Q: A tyrosine on one strand of the target, a bacterial Immunity protein 35 domain-containing protein, lies against a nanobody's CDR3 loop.

Target: MNKDELRDRLIKEKISRSLYSLDGGLPDEKLCLDRENGYWFIYYSERGIKTGMINFPTENEACQYIYDQINEIIIDKTNNSRKRS

Starting nanobody: EVQLVESGGGLVQPGGSLRLSCAASGFTFNSSVIIGWVRRAPGKGEELVARILLYGGITSYADSVKGRFTISADISKNTAYLQMNSLRVEDTAVYYCARGTMLFTKWRISIGYWGQGTLVTVSS

Computed backbone of the complex, before any changes:
């Protein structure tokens, strides 16, 4: 899928916009998709720091990866399993 | 049912080495999987020690273990590893394997599935 299809799918599935940014930047506690100089990359942004940065050769691969990660995050959040402390 | 089973812990002298294994079942290692090693030492709480994104094999480490620990995965065996070299007394902890998401960071240990842990004791 491309970025426009990804955006449409996330909206249709009513996935919270608090979980992601499709426009990069340094938002707090969001999974980000960005494009810079023809490269696609995904990272987690928190406290002004990018972590787990992954570079993708194609838009399709990046969009699929971030979609899969967003769904994994949702599954984790909807589990009522006890967190280890 | 998703399971993660850790093994390879034990007693080792300072400067020694151990290799921990994490065998996964109930899901298959693929490019979307993220595996981490979390340790719990007395008085320190939980620490994300190492993380591997199976996409591209991208690794990250806590500053406390950089250069000494190596995380890896063997997709064909559905197994992740933590090679621990130059062990120190402060590495003594229960080590847990976890399947995480991109939210799996040193500030936020988001945990979907954990193993039961394997004890590593570093003592002379």

How are its mutations judged?

A: Every structure and effect here is predicted, and none rests on measured binding. Each round is compared with the baseline, the best design so far. Mutations are always in the binder, and numbering runs sequentially along each chain.

Q: In CDR2, Y55 rests on target I54, F56 and Y65. Should I expect Y55G to boost binding?

A: No, expect a decline. No reliable binding pose emerges, probably because glycine leaves that hydrophobic patch uncovered.

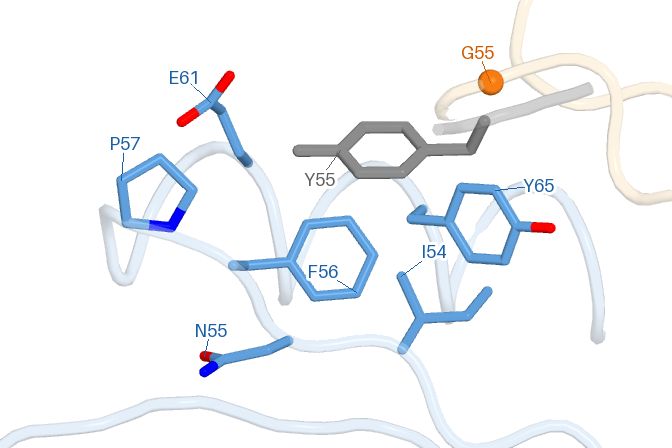
Y55G overlaid on the baseline pose, with the old side chain gray, the new residue orange and target residues, including I54, F56 and Y65, blue. Only one of the repeated predictions is pictured each time, with dashes for its possible hydrogen bonds; the description keeps to bonds found in a majority of the models.

Q: R51 in CDR2 only grazes target T51 and G52. Does R51L hurt binding?

A: Yes, predicted binding suffers. The pose becomes uncertain, which such light contacts do not explain.

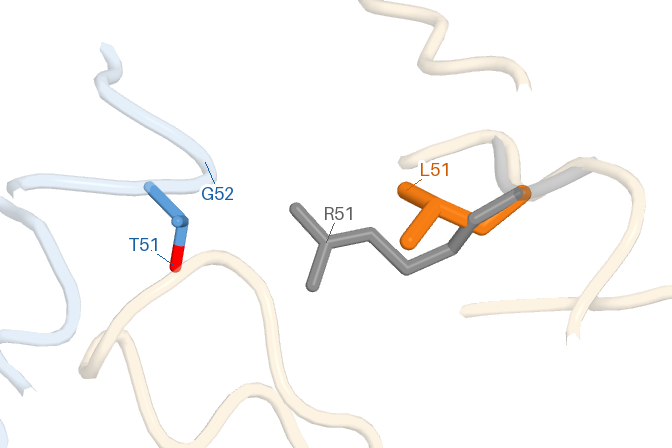
R51L overlaid near target T51 and G52.

Q: In CDR3, R99 forms a salt bridge with target E72, and L103 touches target Y44 and I73. What do R99S and L103I do together?

A: They impair predicted binding, leaving no dependable pose. Losing the charge pair is a plausible cause, though neither mutation is isolated.

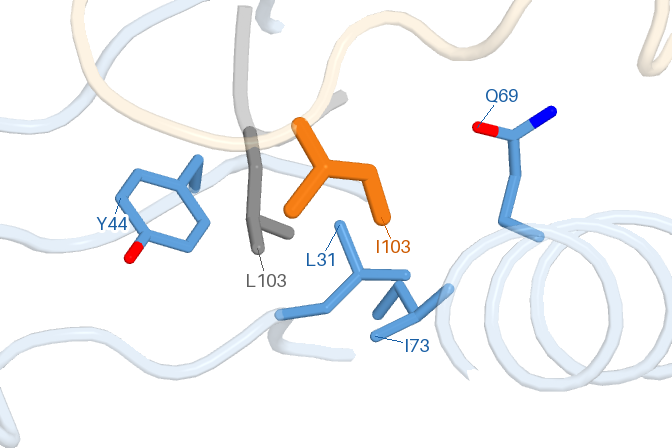
L103I beside target Y44 and I73.

Q: M102 in CDR3 nestles among target L31, I42, Y43, G52 and Q69, with a backbone hydrogen bond to Q69. Should M102S boost binding?

A: No, a decline is likely. The binder's placement is unclear, and serine is probably too small and polar for this largely hydrophobic pocket.

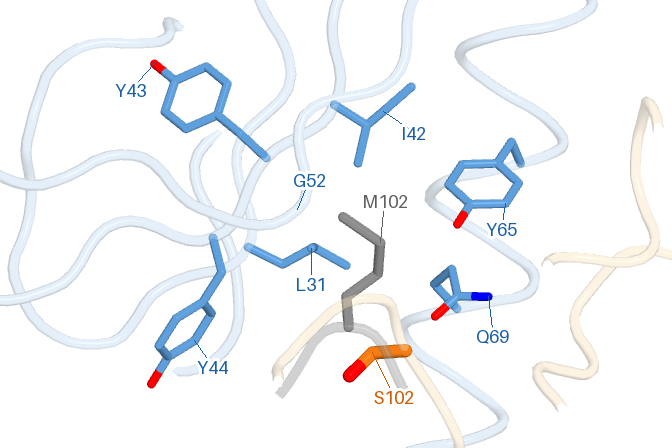
M102S among target L31, I42 and Q69.

Q: Does M102Q, in that same pocket, hurt binding?

A: Yes, it is predicted to, again without a settled pose. Glutamine roughly matches methionine's length, suggesting that nonpolar character matters here.

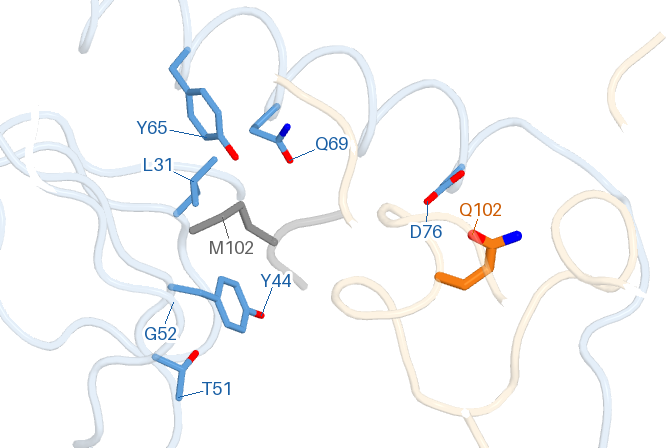
M102Q overlaid near target L31, Y44 and Q69.

Q: In CDR2, I58 lies against target I54, while R51 skims target T51 and G52. Explain what R51L with I58L does.

A: The pair weakens modelled binding and gives no trustworthy pose. R51L is unfavorable alone, so I58L need not be responsible.

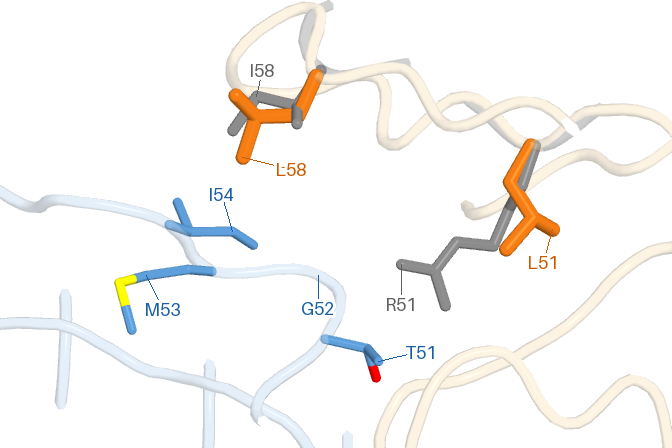
R51L and I58L overlaid near target T51, G52 and I54.

Q: S32 in CDR1 has a backbone hydrogen bond to target Q69, and L103 meets target Y44 and I73. Should I expect a boost from S32G with L103N?

A: No, expect weaker binding. The pose is unresolved. Glycine may loosen CDR1, or asparagine may suit its hydrophobic neighbors poorly.

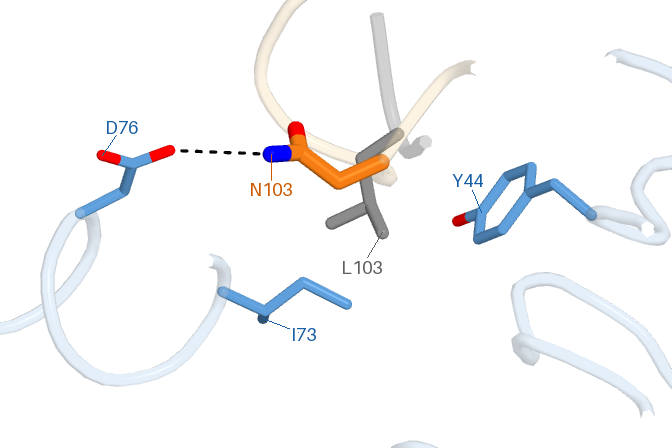
L103N beside target Y44, I73 and D76.

Q: L53 in CDR2 sits against target G52 and I54. Does L53I hurt binding?

A: No, it is predicted to help, and I53 joins the baseline. It touches the same residues, so branching nearer the backbone may simply fit better.

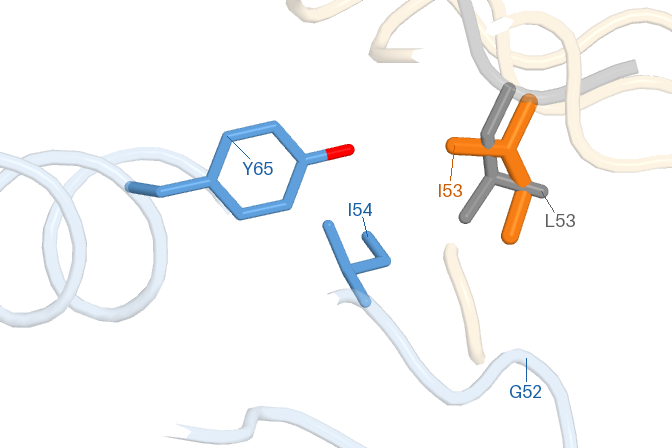
L53I beside target G52, I54 and Y65.

Q: I111 in CDR3 brushes target D76 and N80. Explain what I111A does.

A: It greatly enhances predicted binding and is carried forward. A111 only grazes target D76, so added contact there is not the explanation. A smaller side chain may let the loop settle more comfortably.

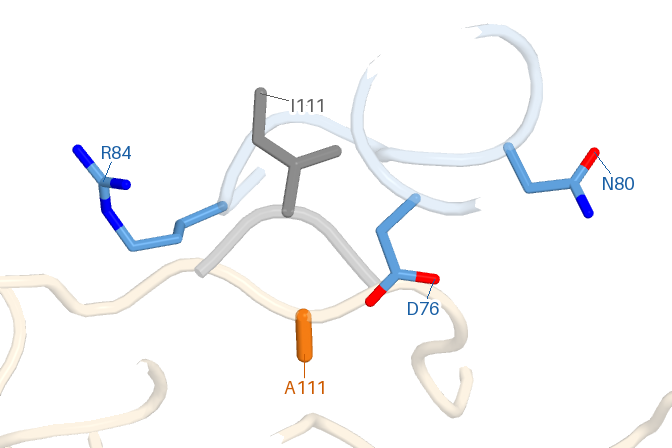
I111A near target D76, N80 and R84.

Q: With A111 just reaching target D76, should I expect A111Y to boost binding?

A: No, expect a steep decline. No convincing pose remains. Alanine outperforms both isoleucine and tyrosine, which suggests limited room.

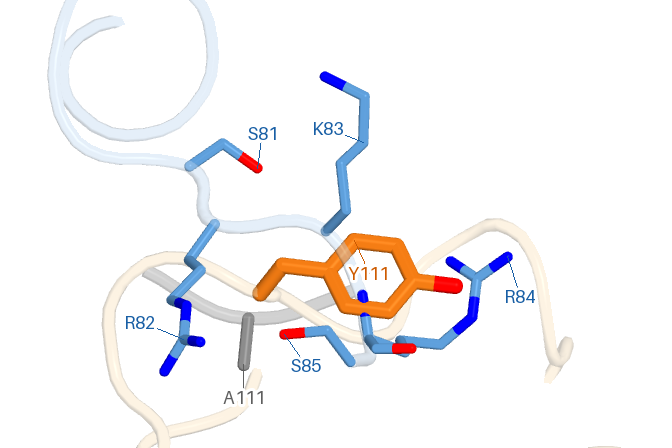
A111Y overlaid near target S81, R82 and R84.

Q: S31 in CDR1 makes marginal contact with target Y65. Does S31I hurt binding?

A: Yes, predicted binding falls sharply. Isoleucine touches that tyrosine just as lightly, so the contacts leave the loss unexplained.

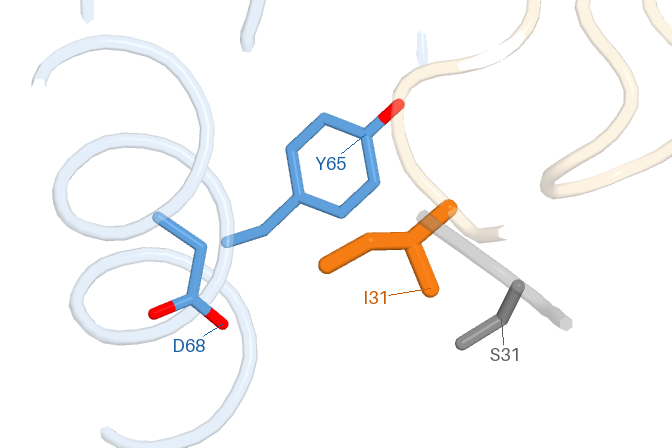
S31I near target Y65 and D68.

Q: In CDR3, L103 contacts target Y44 and I73, and W107 covers target E46, R47 and I49. What do L103W and W107I do?

A: They severely impair modelled binding. W103 adds target L19 and E29 to its contacts, while I107 loses target I49. Crowding at 103 or reduced coverage at 107 could be responsible.

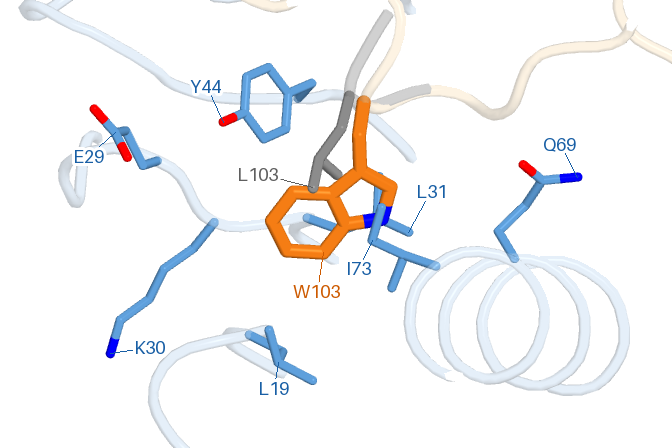
L103W among target L19, E29, Y44 and I73.

Q: T101 in CDR3 leans on E72 and I73 of a target helix. Should T101L boost binding?

A: No, expect a large drop. The binder finds no clear pose, perhaps because leucine is too bulky against the helix.

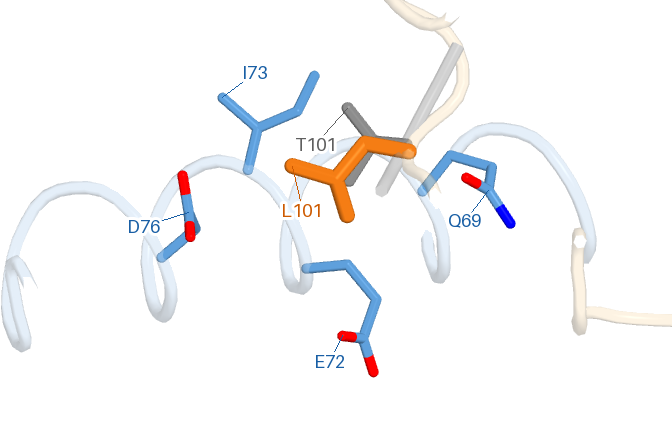
T101L beside target E72, I73 and D76.

Q: T101 and L103 share target I73, and touch target E72 and Y44 respectively. Does T101M with L103D hurt binding?

A: Yes, the predicted loss is large, with no reliable pose. Extra bulk at 101 or a partly buried charge at 103 could explain it.

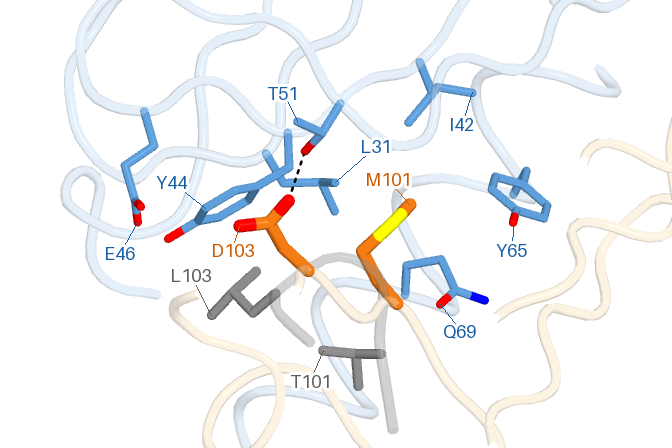
T101M and L103D with target L31, Y44 and Q69.

Q: In CDR3, G112 has a backbone hydrogen bond to target D76, and Y113 has no consistent partner. Explain what G112K with Y113R does.

A: The pair greatly weakens predicted binding. K112 meets target N79 and K83, and R113 forms salt bridges with target E72 and D76. However, M102 loses its hydrogen bond to target Q69, T105 its packing against target Y44, and W107 its packing against target E46. The new contacts may pull the loop out of place.

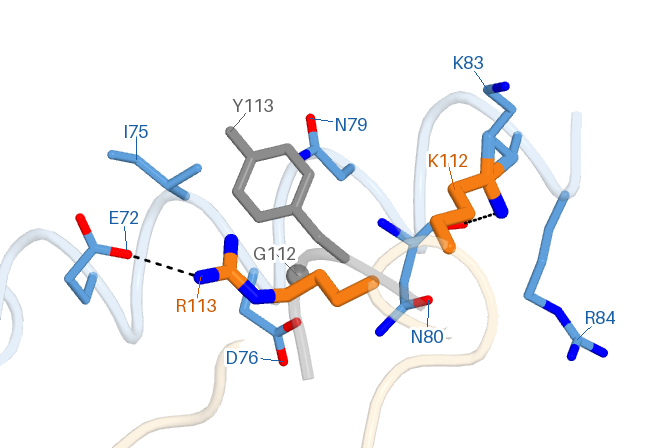
G112K and Y113R near target E72, D76, N79 and K83, with the old binder overlaid on the new pose.

Q: I53 touches target G52 and I54, while S110 in CDR3 lacks a steady contact. Should I expect I53L with S110Y to boost binding?

A: No, a marked decline is likely. Y110 lies against target D76 and hydrogen bonds to its backbone, but M102 loses a baseline contact with target I54. Undoing the favorable L53I probably accounts for part of the drop.

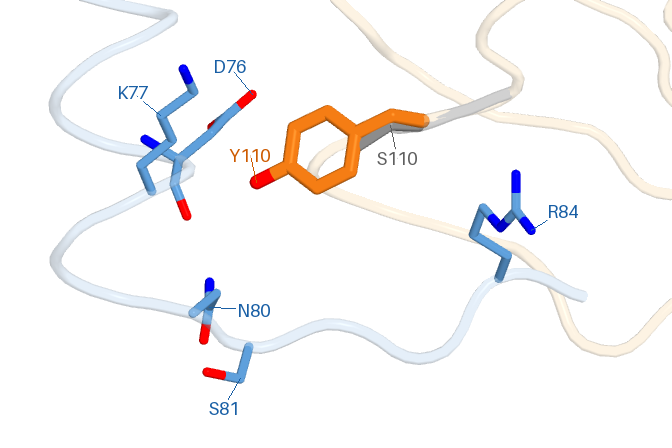
S110Y near target D76, K77 and N80.

Q: T101 rests on target E72 and I73, and G112 bonds to target D76. Does T101I with G112L hurt binding?

A: Yes, computed binding is far weaker. I101 adds target D76, L112 meets target E72, I75 and D76, and S110 gains a hydrogen bond to that aspartate. Meanwhile, M102 loses target I42 and its bond to target Q69. Bulk along the helix may shift M102 in its pocket.

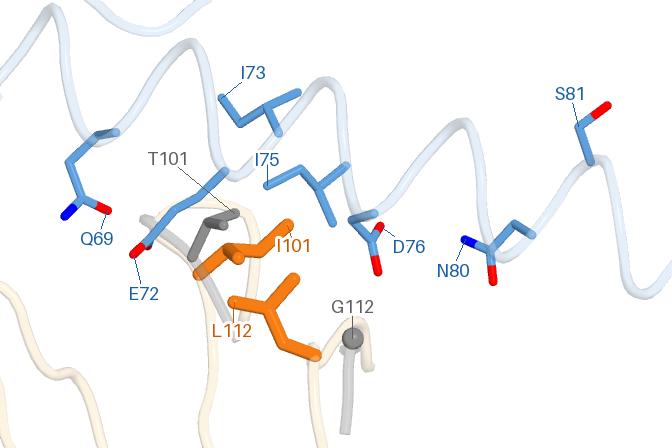
T101I and G112L beside target E72, I73, I75 and D76.

Q: Baseline M102 contacts target L31, I42, Y43, G52, I54 and Q69, and L103 contacts target Y44 and I73. Explain what M102F with L103A does.

A: The pair enhances predicted binding and is kept. F102 gains target Y44 and Y65, giving up Y43 and the hydrogen bond to Q69, while A103 retains only target Y44. S31 gains a backbone hydrogen bond to target Y65, and T101 reaches target D76. The ring may fill the pocket better while alanine makes room, but neither mutation can be credited alone.

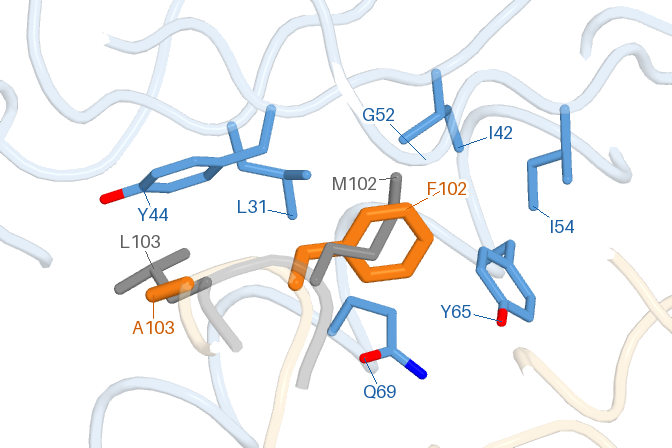
M102F and L103A among target L31, I42, Y44 and Y65.

Q: Which design is best overall?

A: The one carrying L53I, M102F, L103A and I111A, which is predicted to bind far better than the start.

Final nanobody: EVQLVESGGGLVQPGGSLRLSCAASGFTFNSSVIIGWVRRAPGKGEELVARIILYGGITSYADSVKGRFTISADISKNTAYLQMNSLRVEDTAVYYCARGTFAFTKWRISAGYWGQGTLVTVSS

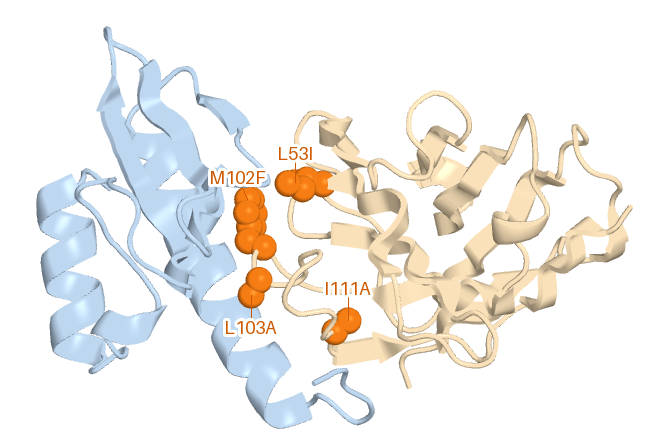
The final complex, with the target pale blue, the binder pale orange and side chains that differ from the start as orange spheres.

Q: What does this target want from a binder?

A: The predictions favor a large hydrophobic side chain at binder position 102, with phenylalanine beside a small A103 doing best. In CDR2, they favor isoleucine at 53, arginine at 51, and aromatic Y55 over target I54, F56 and Y65.

Around that core, the best design keeps salt bridges from binder R99 and R108 to target E72 and E29, with binder T105 and W107 against target E46. Binder positions 101, 111 and probably 112 do best small. The predictions discourage polar replacements at 102, and bulk along the target helix that gains peripheral contacts at the expense of central ones.